# Substitutions in a nanobody against pyocin activator protein PrtN

The target was pyocin activator protein PrtN from Alteromonadaceae.

Target sequence: MENITLSLLANFGSVIIPFKDIVDKYFNISFDTAVSQAKAGYISLDIFRLTNRQKAPYLVHVDDLSQLLQSKRQEASDNLYELTSTL

Starting nanobody, numbered sequentially rather than by an antibody scheme: QVQLVESGGGSVQAGGSLRLSCAASGSTSLIRLLGWFRQAPGKEREGVAALDDYKGGTYYADSVKGRFTVSLDNAKNTVYLQMNSLKPEDTALYYCAAGYLAGRLQLSEEGYRYWGQGTQVTVSA

Here is the predicted structure of the unmutated complex.
């Protein structure tokens, strides 16, 4: 288990995380907007519900959040590398 | 940083088959999308096939569904495109590409950070 996944588990307290908690911590958009963007694929997280009832919470697996965060960090590192290589 | 090198291009008659290979090297551990794009003369580059290495799954442009198959050999860090029942309209420069994120980006250039130099495929009538 990667160190970032362990840190996420400690921070959120479970392997299956309410998507609302992720949106509140990491995204500066409304929850309804975040749900729409995740369903449309603009946010690279698979959101799911355990039931088909309208008010069932959207959920995310901690491994998927870890993958997204690591990928975003790698993108930032690549961008910095490209800037320093052109100087 | 990731380097991609395509091979396997060439000339073939309509109805024939070719298999393209793409060897990936460098820091490949966070690469999620592996895809093939093509650009015919005078046209925009278009997504052809893609594979999501984190969740699994393959994606194909409608024009190649049932004829092309993308696959991955993780042991060799090599992506393949098996192209069957080739048509003259498949003639193009084929590019291998790799990216970090999925979602709507499987067949869109926006999902891909690293690109190969391309390998030419020519299909004669």
């Amino acid at each position: 288990m990667e160190n970032i996944t362990l840190s996420l588990l400690a921070n959120f307290g479970s392997v299956i995380i309410p998507f609302k908690d992720i949106v509140d911590k990491y995204f500066n958009i409304s929850f309804d907007t975040a749900v729409s963007q995740a369903k449309a694929g603009y946010i690279s997280l698979d959101i799911f519900r355990l039931t088909n009832r309208q008010k069932a919470p959207y959920l995310v697996h901690v491994d998927d959040l870890s993958q997204l965060l690591q990928s975003k960090r790698q993108e930032a590192s690549d961008n910095l590398y490209e800037l320093t290589s052109t100087l | 940083q990731v380097q991609l090198v395509e091979s396997g291009g060439g000339s073939v008659q309509a109805g024939g088959s070719l298999r393209l290979s793409c060897a990936a090297s460098g820091s490949t551990s966070l690469i999620r999308l592996l895809g093939w794009f093509r650009q015919a003369p005078g046209k925009e580059r278009e997504g052809v096939a893609a594979l999501d290495d984190y969740k699994g799954g393959t994606y194909y442009a409608d024009s190649v569904k049932g004829r092309f198959t993308v696959s991955l050999d993780n042991a060799k860090n090599t992506v393949y495109l098996q192209m069957n029942s080739l048509k003259p309209e498949d003639t193009a420069l084929y590019y291998c590409a790799a990216g970090y994120l999925a979602g709507r980006l499987q067949l869109s250039e926006e999902g891909y950070r690293y690109w190969g130099q391309g390998t030419q495929v020519t299909v004669s009538a």

All structures and effects on binding described here came from computer prediction, with none measured in a laboratory.

## Tyrosine 54 to glycine, leucine 101 to isoleucine and glycine 103 to asparagine

In this binder, the three substitutions reduced predicted binding, so the starting nanobody remained the working design. In CDR2, Tyr54 had hydrogen-bonded to target Asp63 and Asp64. In CDR3, Leu101 had rested against target Ser71 and Lys72, while Gly103 grazed target Gly41. The candidate could not be placed reliably, leaving the cause unresolved.

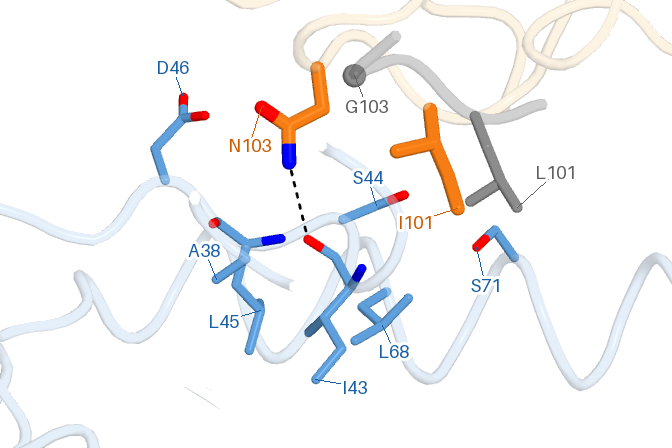
Leucine 101 to isoleucine and glycine 103 to asparagine near target Ser44, Asp46 and Ser71, with old side chains gray, new ones orange and target residues blue. Only one of the repeated predictions is pictured each time, with dashes for its possible hydrogen bonds; the discussion ignores those that don't recur across predictions.

## Arginine 32 to lysine, glycine 103 to asparagine and glycine 111 to lysine

Introducing this trio brought an improvement in predicted binding, and the candidate became the working design. In CDR1, Lys32 lay against target Gln67, giving up the arginine's hydrogen bond. Asn103, whose amide can both donate and accept hydrogen bonds, bonded to target Asp46 and the Leu45 backbone and packed against Ser44. Lys111 reached the target's Gly41 backbone, where glycine had made no lasting contact. Fuller engagement of this target loop plausibly helped, though no single substitution could be credited from this candidate.

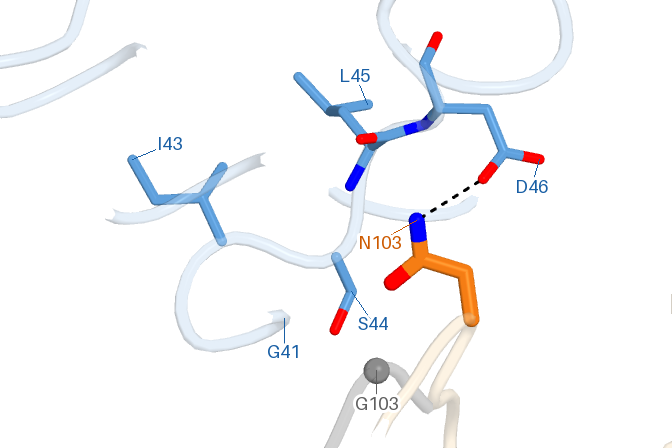
Glycine 103 to asparagine beside target Ser44, Leu45 and Asp46.

## Arginine 104 to tyrosine

Predicted binding by the Tyr104 variant trailed that of the working design. Arg104, in CDR3, had stretched along target Lys39, Ala40 and Gly41 and hydrogen-bonded to the Lys39 backbone. Tyrosine kept only the Gly41 contact, suggesting that arginine's long, flexible chain followed this helix end better.

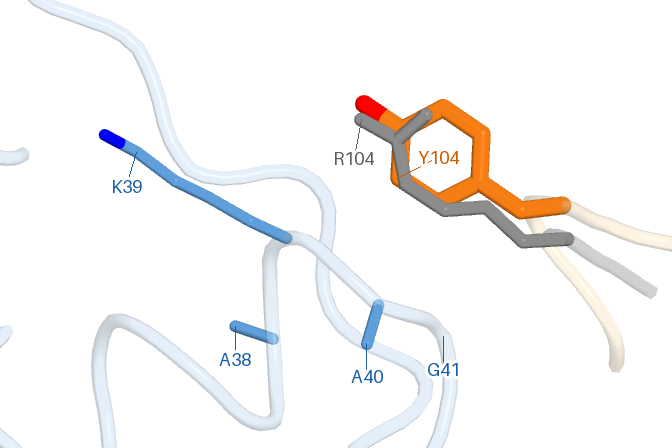
Arginine 104 to tyrosine near target Lys39, Ala40 and Gly41.

## Tyrosine 100 to tryptophan, arginine 104 to isoleucine and leucine 105 to glutamine

Swapped into the working design, these CDR3 substitutions impaired modelled binding. Trp100 still covered target Ser71, Gln74 and Glu75 but lost the tyrosine's hydrogen bond to Asp78. Ile104 dropped the bond to the target's Lys39 backbone, and Gln105, like leucine, only brushed the surface. Either missing bond could have mattered.

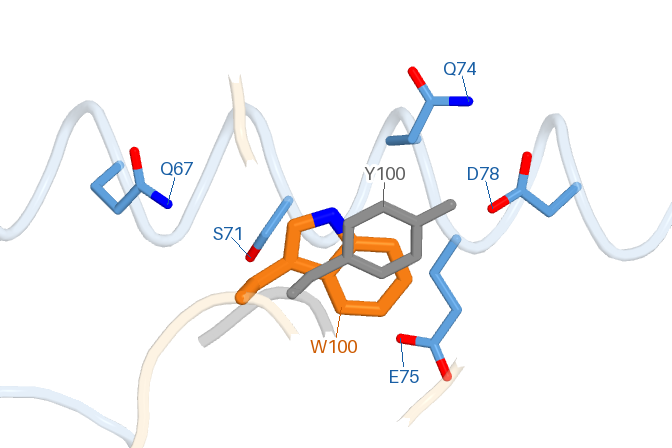
Tyrosine 100 to tryptophan near target Ser71, Gln74, Glu75 and Asp78.

## Leucine 105 to valine

This substitution compromised predicted affinity and was set aside. Leu105 had only skimmed target Ala40 and Tyr42, and the shorter valine made no lasting contact. The binder's Asn103 also lost its hydrogen bonds to target Leu45 and Asp46, so leucine may have helped hold CDR3 in shape.

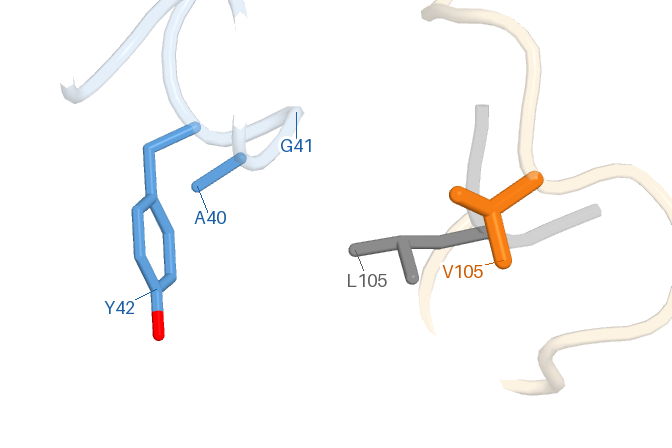
Leucine 105 to valine near target Ala40, Gly41 and Tyr42.

## Lysine 32 to arginine, tyrosine 54 to phenylalanine and arginine 104 to threonine

If all three were made, the model predicted, the binder would bind worse. Phe54 packed against target Asp64 and Gln67 but, lacking a hydroxyl, lost the hydrogen bonds to Asp63 and Asp64. Arg32 hardly reached target Gln67, and Thr104 merely grazed target Ala40 and Gly41. The cost could not be divided among them.

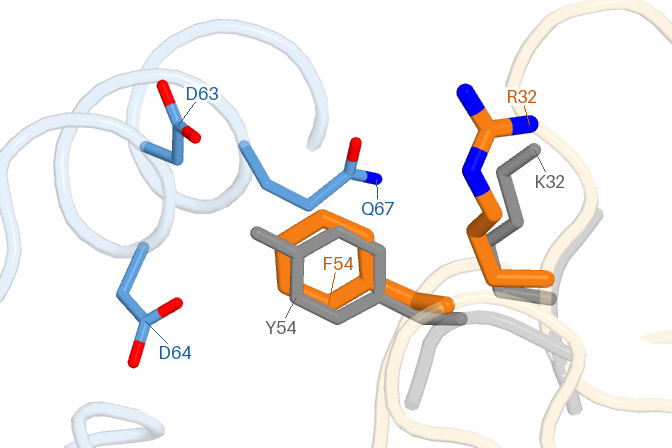
Tyrosine 54 to phenylalanine and lysine 32 to arginine near target Asp63, Asp64 and Gln67.

## Tyrosine 100 to aspartate, leucine 101 to phenylalanine and lysine 111 to glutamate

In this binder, the combination sharply reduced predicted binding and left no trustworthy model of the complex. Asp100 put negative charge where tyrosine had met target Glu75 and Asp78, so repulsion was one possible cause. A bulkier Phe101 and the charge reversal at binder position 111 might also have contributed.

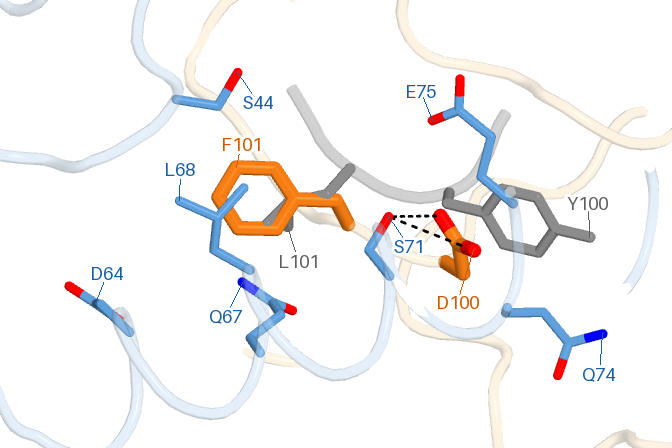
Leucine 101 to phenylalanine and tyrosine 100 to aspartate near target Gln67, Leu68 and Glu75.

## Leucine 101 to arginine

Introducing arginine here produced a decline in predicted binding. Leu101 had nestled against target Ser44, Gln67 and Leu68. Arg101 formed salt bridges with target Asp46 and Asp64 but abandoned Leu68. The binder's Lys55 already paired with those aspartates, so the extra charge perhaps added too little to repay the lost hydrophobic contact.

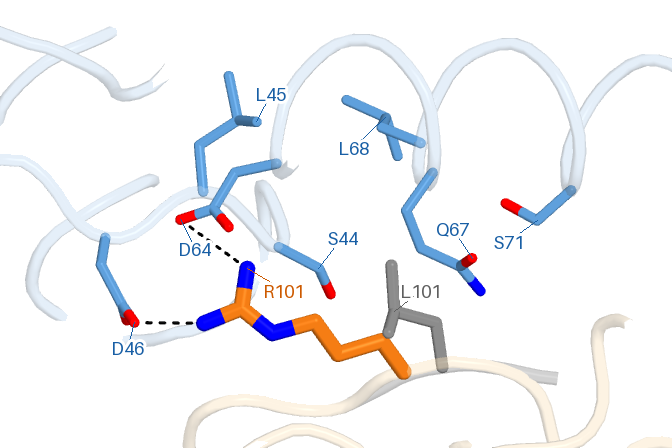
Leucine 101 to arginine near target Asp46, Asp64 and Leu68.

## Arginine 113 to tyrosine

Modelled binding by the Tyr113 variant fell short of the working design's. Arg113, late in CDR3, had lain against target Asp78, hydrogen-bonded to Asn79 and formed a salt bridge with Glu82. Tyrosine traded all this for packing against target Glu75. This acidic stretch of helix apparently preferred a positive partner.

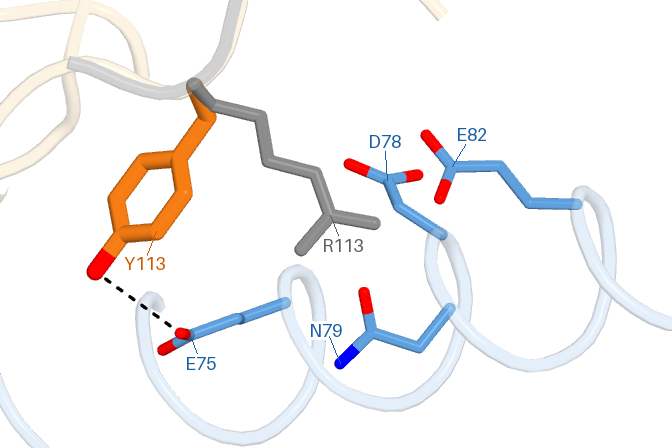
Arginine 113 to tyrosine near target Glu75, Asp78, Asn79 and Glu82.

## Tyrosine 54 to histidine

Placed in the working design, this substitution impaired predicted binding. His54 kept a hydrogen bond to target Asp64, but lost the tyrosine's bond to the Asp63 backbone and its packing against Gln67. New contacts elsewhere did not compensate, suggesting that the site needed tyrosine's reach as well as a polar group.

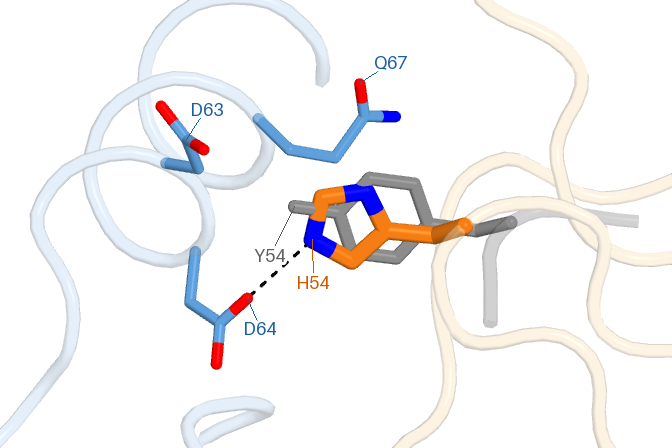
Tyrosine 54 to histidine near target Asp63, Asp64 and Gln67.

## Asparagine 103 to glycine

This reversion compromised computed affinity, so asparagine stayed. Glycine only brushed target Ser44 and Asp46, and the hydrogen bonds to Leu45 and Asp46 vanished. The binder's Lys55 also lost its salt bridge with target Asp64. By isolating position 103, this candidate supported a real role for Asn103 in the earlier predicted gain.

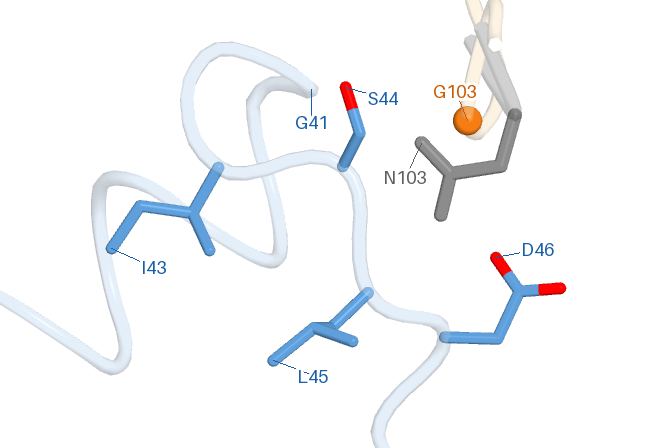
Asparagine 103 to glycine beside target Ser44, Leu45 and Asp46.

## Asparagine 103 to glutamine, lysine 111 to valine and arginine 113 to tyrosine

If these were made together, the binder was expected to bind far worse. No dependable placement emerged, so the new contacts were unknown. Gln103 lengthened the amide side chain, Val111 lacked lysine's reach toward target Gly41, and Tyr113 had already fared worse alone.

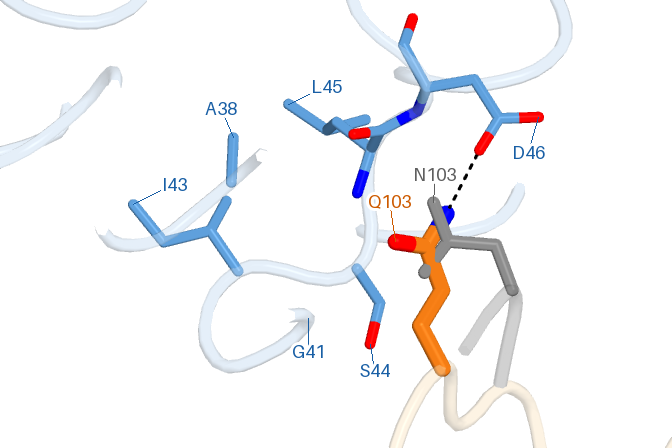
Asparagine 103 to glutamine near target Ser44, Leu45 and Asp46.

## Leucine 101 to threonine

In this binder, threonine reduced predicted binding. Smaller and more polar than leucine, it scarcely met target Ser44 and Gln67 and no longer touched Leu68. The binder's neighbouring Tyr100 also lost its contacts with target Glu75 and Asp78. As with arginine, the result pointed to the value of leucine's hydrophobic fit.

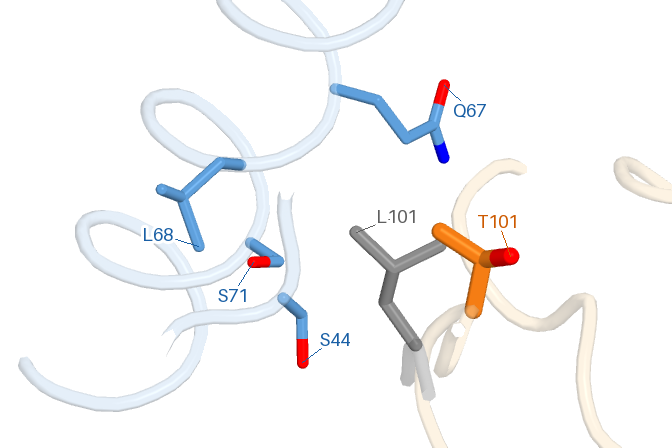
Leucine 101 to threonine near target Ser44, Gln67 and Leu68.

## Asparagine 103 to methionine, arginine 104 to serine and tyrosine 114 to tryptophan

Introducing this set led to a steep decline in predicted binding, with no credible pose to inspect. Each original CDR3 residue had supplied hydrogen bonding: Asn103 to target Leu45 and Asp46, Arg104 to target Lys39, and Tyr114 to target Asp78. Disturbing them together may have left the loop poorly anchored.

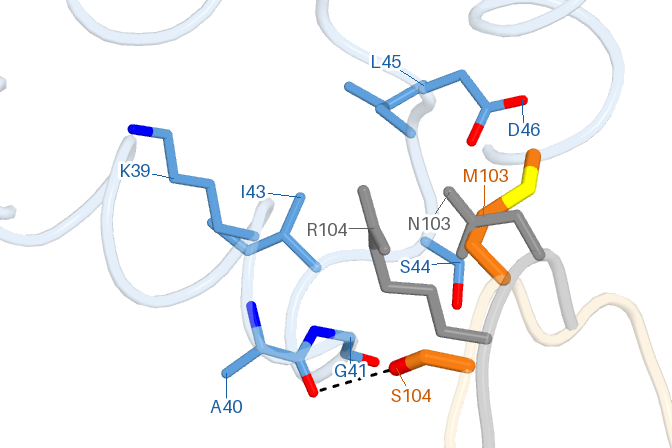
Asparagine 103 to methionine and arginine 104 to serine near target Lys39, Ser44 and Asp46.

## Tyrosine 54 to isoleucine, leucine 105 to methionine and tyrosine 114 to histidine

Predicted binding by this triple variant lagged behind that of the working design. His114 preserved the hydrogen bond to target Asp78, and Met105 remained peripheral. Ile54 lost the bonds to target Asp63 and Asp64, while the binder's Lys55 lost its salt bridges. A loosened CDR2 was a plausible cause, though it was not isolated.

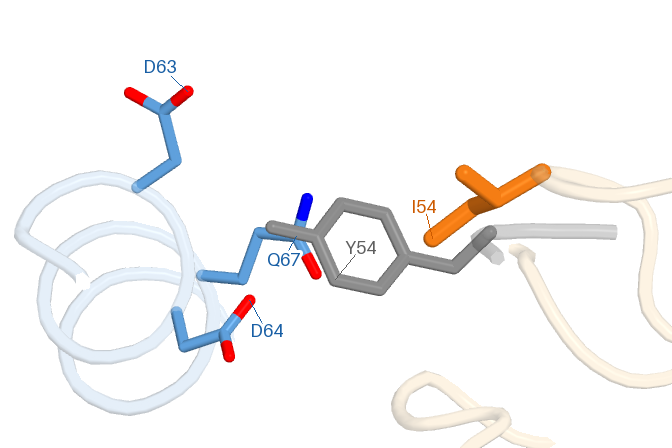
Tyrosine 54 to isoleucine near target Asp63, Asp64 and Gln67.

## Leucine 34 to lysine, asparagine 103 to glycine and lysine 111 to glutamine

Swapped into the working design, these substitutions weakened modelled binding. Binder position 34 made no lasting contact with either side chain. Gly103 offered a backbone hydrogen bond to target Ser44 in place of asparagine's contacts, Gln111 let go of target Gly41, and Arg104 lost its bond to target Lys39. The thinner hold on this region probably contributed.

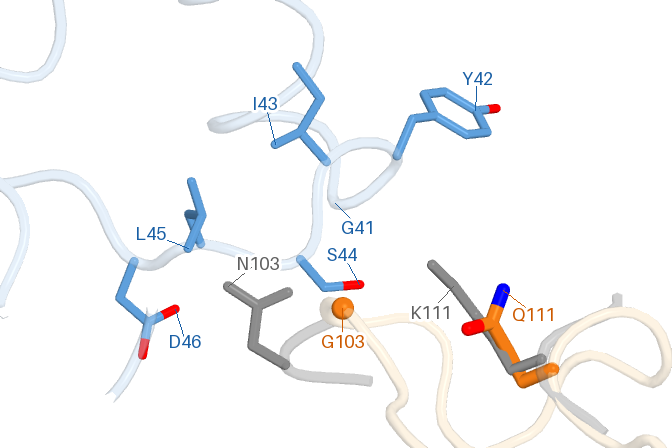
Asparagine 103 to glycine and lysine 111 to glutamine near target Gly41, Ser44 and Asp46.

## Tyrosine 100 to lysine, asparagine 103 to serine and leucine 105 to glycine

These substitutions severely compromised predicted affinity, and the complex could not be modelled with confidence. Lys100 might have suited target Glu75 and Asp78 in charge, but it removed the ring that had lain along their helix. Ser103 and Gly105 shrank side chains facing the target loop. Their separate effects were unknown.

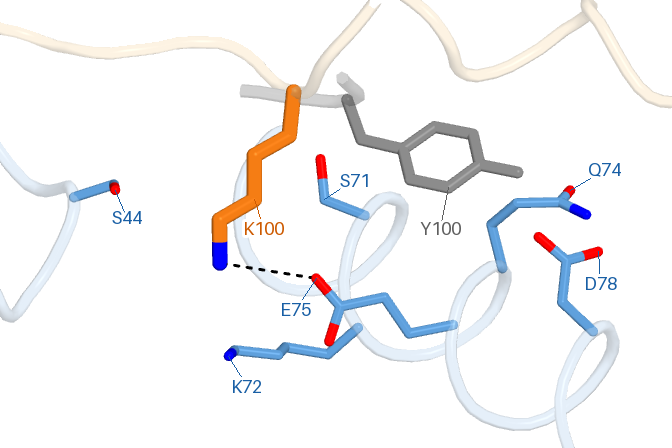
Tyrosine 100 to lysine near target Ser71, Gln74, Glu75 and Asp78.

## Leucine 30 to serine

If this substitution was made, the binder was predicted to bind far better, and the candidate became the working design. In CDR1, Leu30 had rested against target Gln70 and Gln74, whereas Ser30 touched only Gln74. A small polar residue may have suited those glutamines better, but the contacts alone did not explain so large a gain.

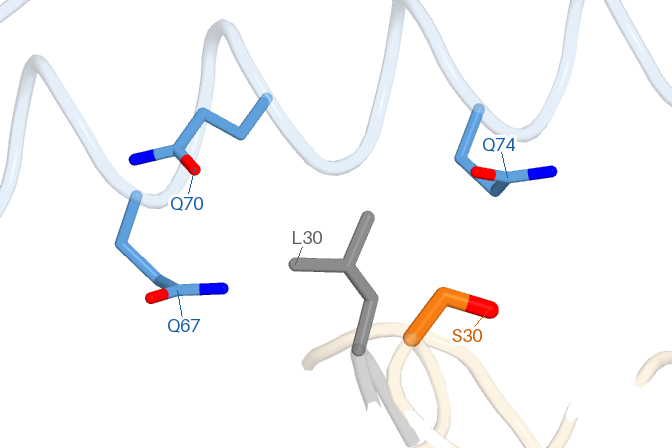
Leucine 30 to serine near target Gln67, Gln70 and Gln74.

## The final design and what the target wanted

The best design carried leucine 30 to serine, arginine 32 to lysine, glycine 103 to asparagine and glycine 111 to lysine. Its predicted binding far exceeded the starting nanobody's, although its modelled interface was only moderately confident.

Final sequence: QVQLVESGGGSVQAGGSLRLSCAASGSTSSIKLLGWFRQAPGKEREGVAALDDYKGGTYYADSVKGRFTVSLDNAKNTVYLQMNSLKPEDTALYYCAAGYLANRLQLSEEKYRYWGQGTQVTVSA

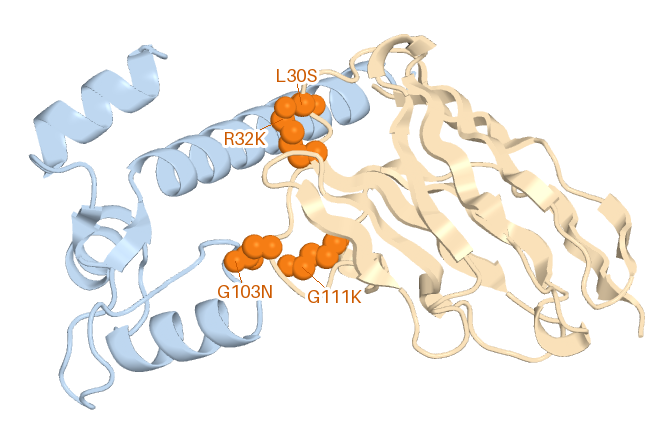
The final complex, with the target pale blue, the binder pale orange and side chains that differ from the start as orange spheres.

Against the target's acidic residues, the predictions favored hydrogen-bond donors and well-placed positive charges: Tyr54 and Lys55 around Asp64, Tyr100 and Tyr114 at Asp78, and Arg113 at Glu82. Along target residues 39 to 46, they favored the short amide of Asn103 and long side chains reaching the backbone, Arg104 and Lys111. They preferred hydrophobic leucine at binder position 101, against target Leu68, and at 105, but a small polar serine at 30.

The predictions argued against shortening either CDR3 leucine, replacing Arg104 or Arg113 with an aromatic ring, stripping the amide from position 103, or trading Leu101's packing for extra salt bridges. Keeping Tyr100, Lys111 and Tyr114 rested on weaker evidence, because those positions were only ever changed alongside others.